The target was the type I-E CRISPR-associated protein Cas6/Cse3/CasE from Corynebacterium.

Target sequence: MSVEVHLSKIPAHSLLSGNNDHARHAWDINSPTFRHRAVMSLFGALSGKSVRKEANILFRLDTLPGQAPFFLVQSSVAPENIDKFDGALTKHITLPELQHGTTVSFRITVNAVKRRTVESGGKKRVQVTPVPIEIDEDSDDTTVYSQNLEMWLSNKLAGALHGVEITNHVREVLQDAPRTKSGMTLQLDTIDGIGIVESPEKLGTFLLEGVGREKAYGCGFLTVRALS

Starting minibinder sequence: MTEKERLVEAFENVNRALAKLKPKAGTGEEVEVETVKGKKYRLKATLEIYRKYRRKFQKVLREIREAFGPLDSYLWEQ

Co-folded model of the target and the binder:
Amino acid sequence: MSVEVHLSKIPAHSLLSGNNDHARHAWDINSPTFRHRAVMSLFGALSGKSVRKEANILFRLDTLPGQAPFFLVQSSVAPENIDKFDGALTKHITLPELQHGTTVSFRITVNAVKRRTVESGGKKRVQVTPVPIEIDEDSDDTTVYSQNLEMWLSNKLAGALHGVEITNHVREVLQDAPRTKSGMTLQLDTIDGIGIVESPEKLGTFLLEGVGREKAYGCGFLTVRALS
Amino acid sequence: MTEKERLVEAFENVNRALAKLKPKAGTGEEVEVETVKGKKYRLKATLEIYRKYRRKFQKVLREIREAFGPLDSYLWEQ
């Protein structure tokens, strides 16, 4: 059974300017809270009890060379307010149904951190550290070649894709509200890679529901293209 | 066979070699690799050979990107 979703492409300046109702605050593309608010505005008042998860809303900000930045947004529900954003496009698509063994390219933005529960003074706390991204061609360690991010990502995609090879990686840190220190900070890792389909069903679930944490803030949106 | 098909085959063959090399990189153990077309060959899993295949991987990926274009642009052109 095929899965159909809406795919929308919105210039970042149009989406954020149309949602900047703060007289005292400039539009800030590097705020995870503003990104979330702006994307959710495409769906109007999801009246009452609708939540991002139930509508399968996933998004990513793409910043391609030579092009204005844009939001790529996938959803199970149609965006209600798309026409009011200059340059915005939307279409209805069928998610790819790819067979085992198909080679794909993919893109995903993830919050690539390690979380550990540690005890200190009899209390438990969560320690959060970035997944290392070193490419260490000069290392004396014969068993490690800075594959920590590839291994971490491979574990996140396990069952859906195997043979994962990272082809491009950009790490950035988003920060809410420049006037306060109480706002959210979010590390994003945008990864391009190539892999091979393992379970078509699990890949389908990942394409629809997303992968990992922080989906509300632009993580977990997996997109793929068959290369064969 | 088209240029795009040739590039994907090259990627798949490099990926197969890397899958055998990664667990043993730096040990110097021999690994057996089978190409997409069924040819078998052996590599020593040294750091030098592993890095050589990583460089082949990057070269093939650049060529694939040139031939296939950016993923997000592809999503809208289809």

All structures and effects on binding described here were computed rather than measured.

In the first round, the binder's R51Y variant was predicted to perform on par with the starting design against the target. R51, in helix 2, had only grazed target D138, and the tyrosine found no steady partner. The pose shifted: binder F11, L61 and I64 gained packing against target I196, E165 and I194, respectively, while binder K22 lost its salt bridges to target E150 and E165, and binder W76 lost contact with target L72. These changes may have offset one another, and the starting design was retained.

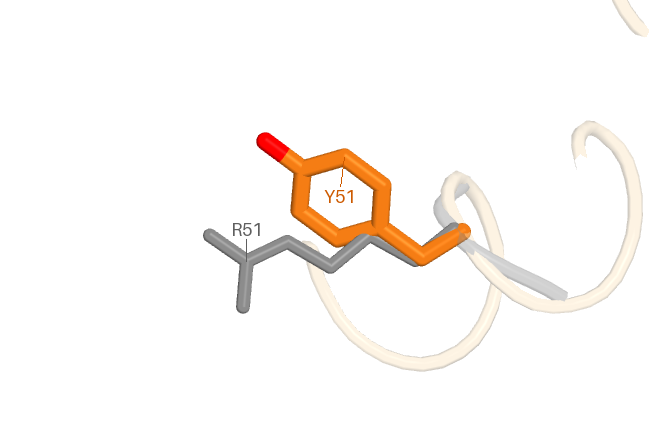
R51Y, with the old binder laid onto the new pose, the old side chain gray and the new one orange; target residues, blue elsewhere, are too distant to be drawn. These views use one predicted model apiece and draw its polar contacts as dashes; only those that persist from model to model count as bonds in the text.

With L47Y/Y74Q introduced, the predicted affinity fell. Binder L47, in helix 2, had lacked a steady contact, and loop residue Y74 had only brushed target R225. The variant could not be placed reliably, and such sparse contacts did not explain the loss.

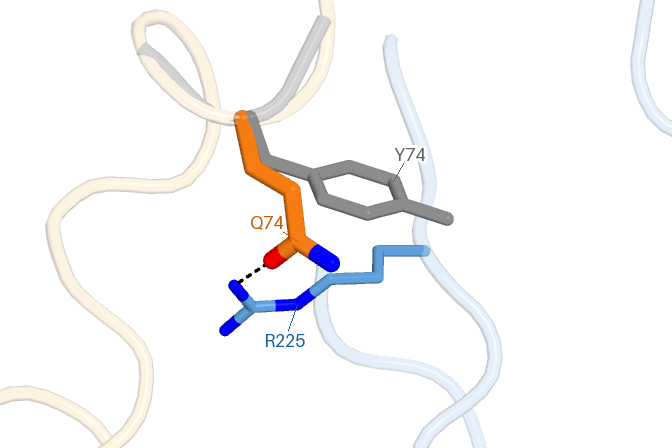
Y74Q beside target R225.

Swapping in F57Y/D72N left a weaker predicted binder with no dependable pose. F57, in helix 2, had packed against target E165, whereas loop residue D72 had no steady partner. Either the added hydroxyl or the removed charge might have been responsible.

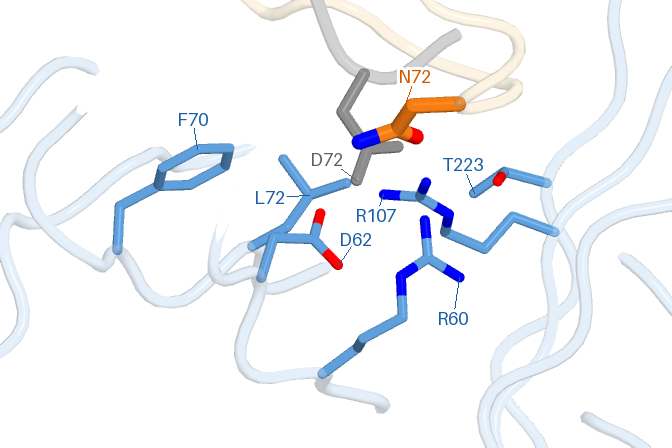
D72N, with the variant laid onto the earlier pose, near target R60, D62, R107 and T223.

As for R54L, the design ended up binding worse in the prediction. This helix 2 arginine had lain at the edge of contact with target E150. The new pose was uncertain, but leucine may have removed a useful attraction to the acidic surface nearby.

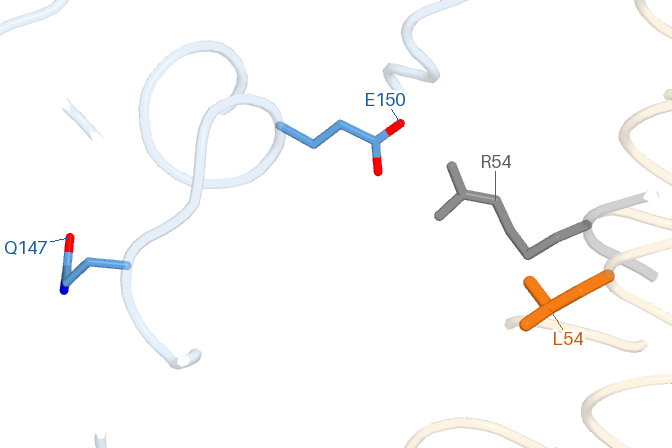
R54L with target Q147 and E150.

The computed outcome of S73Y/W76Y, in the binder's C-terminal loop, was a loss of binding. S73 had made no steady contact, but W76 had rested against target strand residues L7, S8, K9, L72, L89, T90 and K91. A smaller ring might have covered this patch less well, although no reliable pose emerged and the bulk added at position 73 could also have mattered.

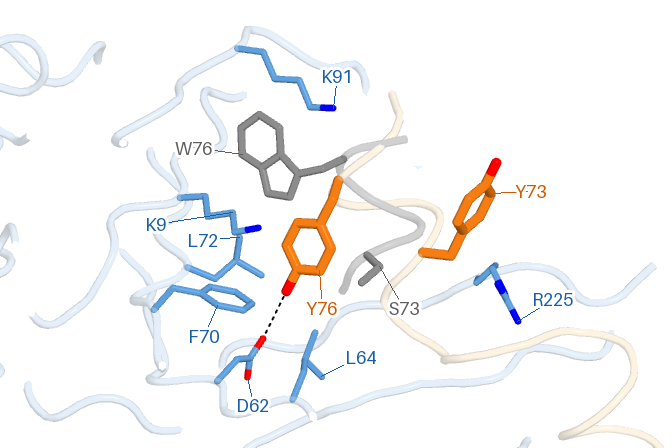
S73Y/W76Y among target K9, D62, L64, F70, L72, K91 and R225.

Against the target, the L47M/R51A variant performed about as well in the model as the starting design. Neither new helix 2 side chain engaged the target steadily. Binder P70 and L71 gained packing against target L64 and V224, respectively, while binder K22 lost its salt bridge to target E165. The pair was not carried forward.

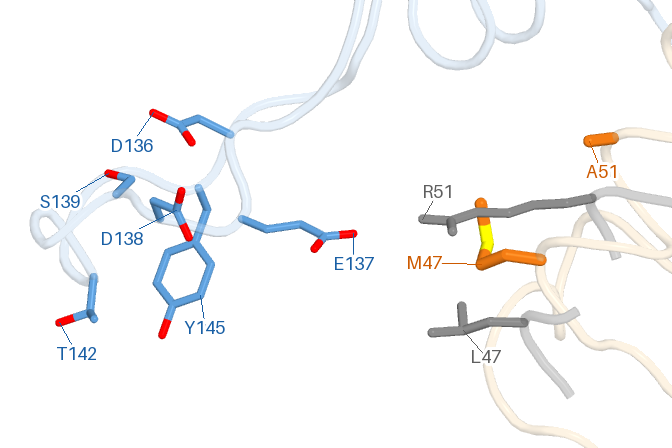
L47M/R51A near target D136 to S139, T142 and Y145.

With Q58R introduced into helix 2, the predicted affinity held steady. The glutamine had scarcely reached target I166, and the arginine formed no lasting contact, so its charge apparently went unused. Binder P70 picked up target L64, but the K22 salt bridge to target E165 and the W76 contact with target L72 disappeared. The substitution was set aside.

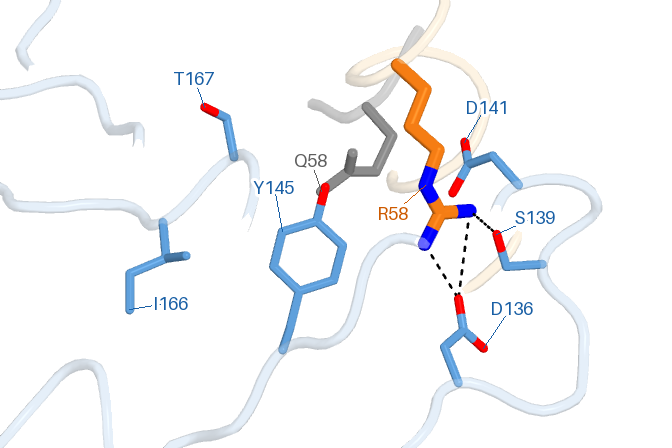
Q58R near target D136, D141, Y145, I166 and T167.

Swapping in V8F/W76T left a far weaker predicted binder, whose placement was unresolved. V8, in helix 1, had packed against target L227, where phenylalanine might have been too large. Threonine, for its part, offered little of the broad surface that W76 had laid across the target's strands. The two effects could not be separated.

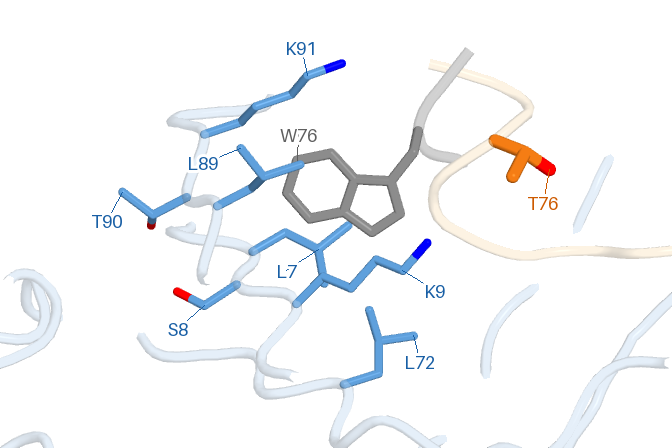
W76T with target L7 to K9, L72 and L89 to K91.

As for A25Y/F68I, the design was expected to bind worse. Binder loop residue A25 had no steady partner, and F68, in helix 2, had made only glancing contact with target L227. Without a trustworthy pose, the contacts left this result unexplained.

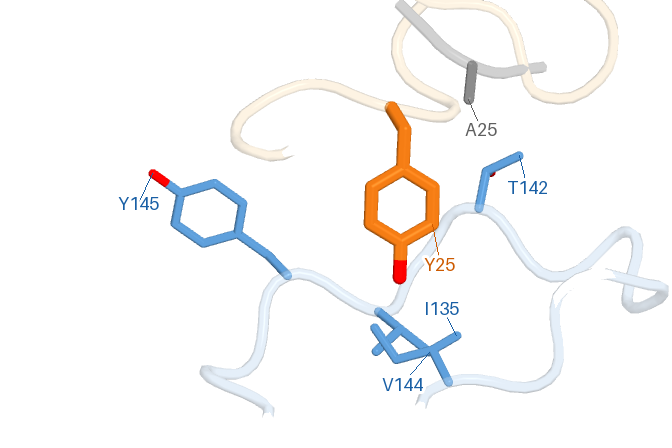
A25Y near target I135, T142, V144 and Y145.

The outcome of R51W/W76A was a large predicted loss of binding, with no well-defined pose. Binder position 51 had hardly engaged the target and had tolerated tyrosine and alanine. Removal of the W76 ring from the target's strands was therefore the likelier cause, though it was not tested alone.

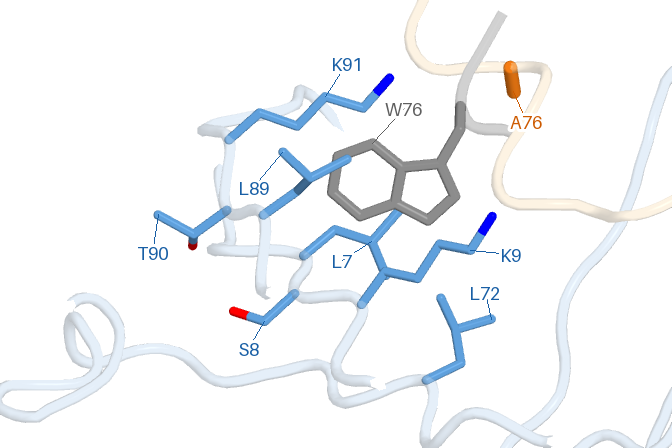
W76A, with the variant laid onto the earlier pose, beside target L7 to K9, L72 and L89 to K91.

Against the target, the Y50V variant was modelled as on par with the starting design. Valine gave up the hydrogen bond from this helix 2 position to target Q147 and made no steady contact in its place. That bond seemed to contribute little, perhaps because water could replace it. Y50 was retained.

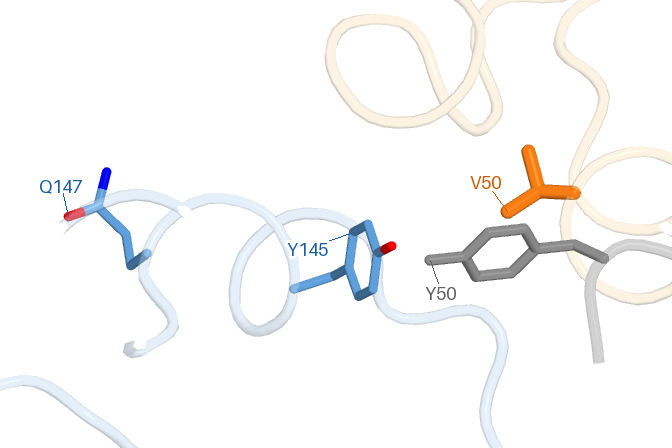
Y50V with target Y145 and Q147.

With A25R introduced, the computed affinity was essentially unchanged. Unlike alanine, the long arginine reached from its loop to pack against target Y145, and binder L47 gained contact with target D138. These additions brought no evident benefit, and the starting sequence remained the best design so far.

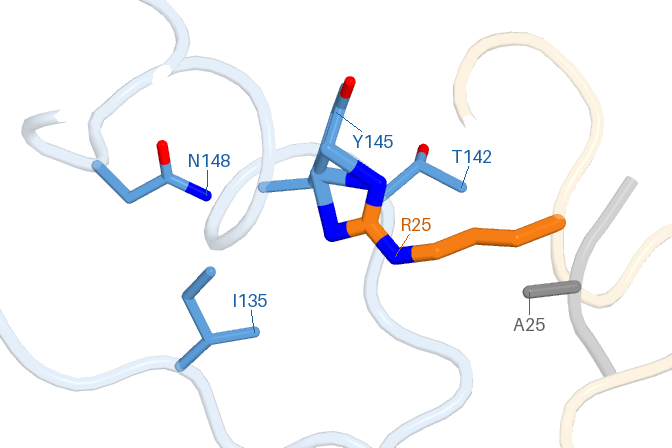
A25R with target I135, T142, Y145 and N148.

Swapping in F11E/L18E, both in helix 1, weakened predicted binding and left the pose in doubt. F11 had packed against target T103 and I194, and L18 had lightly touched target E165. Glutamate plausibly suited neither site, bringing charge to a largely nonpolar contact at the first and repulsion at the second.

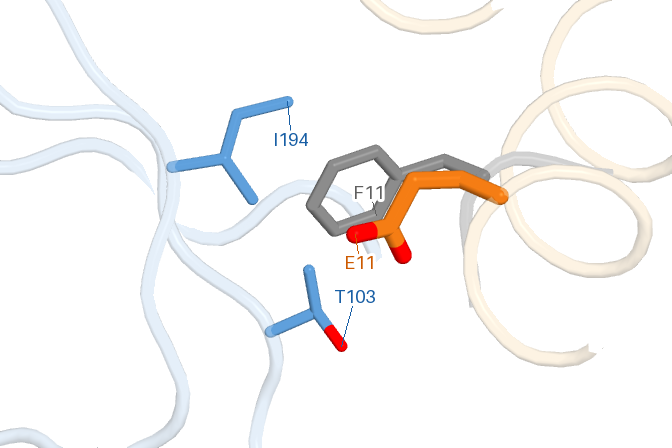
F11E with target T103 and I194.

The outcome of L71P/Y74E was a large gain in predicted binding. In the binder's C-terminal loop, L71 had only skimmed target S105 and R225, whereas P71 packed against target S105, F106, R107 and D192. E74 turned the tyrosine's marginal contact with target R225 into packing and a salt bridge. Proline may have stiffened the loop against the strands while glutamate supplied a complementary charge, but neither could be credited alone. The pose also shifted, bringing binder F11, L61 and I64 against target I196, E165 and I194, respectively, and breaking the salt bridges of binder K22. Similar changes had accompanied R51Y without benefit, which suggested that the gain arose in the loop. This variant became the best design so far.

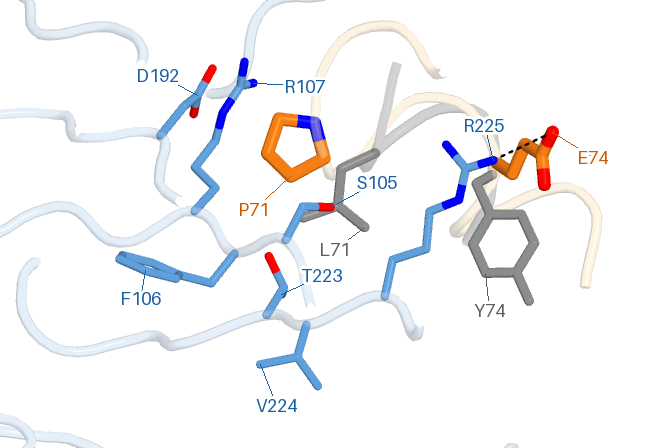
L71P/Y74E with target S105 to R107, D192 and T223 to R225.

Against the target, the L47K/S73A variant of that design was predicted to perform better than its parent. Helix 2 position 47, previously without a steady partner, now just reached target D140. In the loop, alanine gave up a hydrogen bond that S73 had made to target R225 and only brushed target L64. Binder R54 also gained a salt bridge to target E137. Added positive charge near this acidic target loop may have helped, although the substitutions were not separated. Both were carried forward.

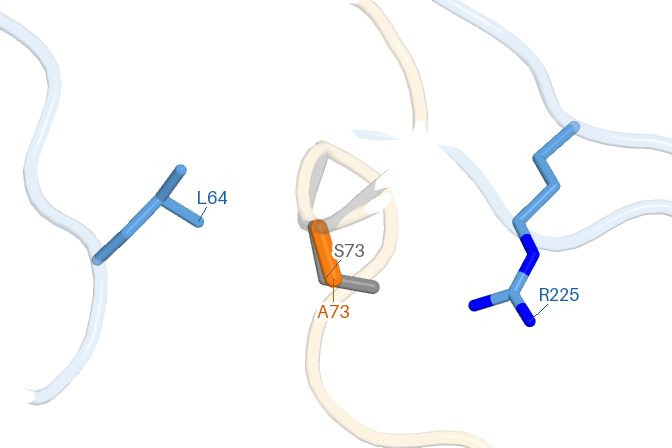
S73A with target L64 and R225.

As for F57M, the binder ended up with better predicted binding than the best design so far. Methionine packed against target E165, as phenylalanine had. Elsewhere, binder F11, N15 and R65 gained packing against target E165, G163 and T167, respectively, while salt bridges from binder R54 to target E137 and from binder R65 to target D192 were lost. A more flexible side chain in helix 2 may have let the helices settle more closely. The substitution was kept.

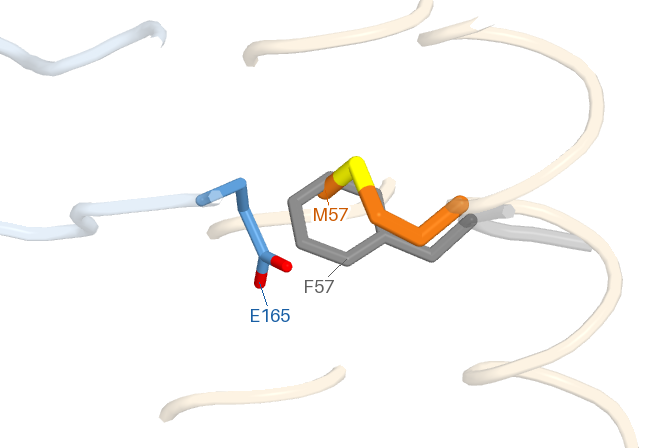
F57M beside target E165.

The best design overall carried L47K/F57M/L71P/S73A/Y74E. It had a confidently modelled interface and was predicted to bind far better than the starting design.

Final sequence: MTEKERLVEAFENVNRALAKLKPKAGTGEEVEVETVKGKKYRLKATKEIYRKYRRKMQKVLREIREAFGPPDAELWEQ

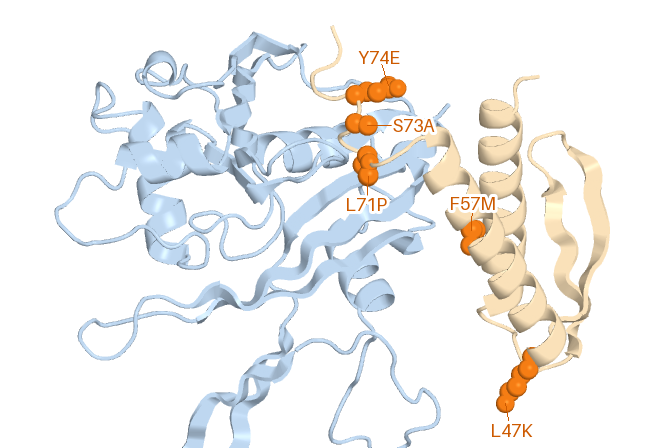
The whole final complex, with the target pale blue, the binder pale orange and the side chains that differ from the start as orange spheres.

Taken together, the predictions favored a binder that covered the target's strands with nonpolar helical side chains and a closely fitted C-terminal loop. On the helices, V8, F11, L61, I64 and F68 covered the surface around target T103, I194, I196 and L227, and methionine was preferred to phenylalanine at position 57. Polar contacts accompanied this packing: binder E12 hydrogen-bonded to target T103, binder N15 and R65 to the target backbone at G163 and T167, and binder R54 paired with target E165. In the loop, the models favored proline at 71 together with an acidic residue at 74 facing target R225. They also placed an aspartate at 72 against target R60 and R107, and a large aromatic side chain at 76 across target L7 to K9 and L89 to K91. Lysine at 47 and alanine at 73 were favored as a pair.

The predictions argued against replacing binder R54 with leucine and, on the evidence of paired substitutions only, against shrinking W76 or placing acidic residues at positions 11 and 18. The substitutions tried at binder positions 50 and 58, like tyrosine at 51 and arginine at 25, offered no expected gain.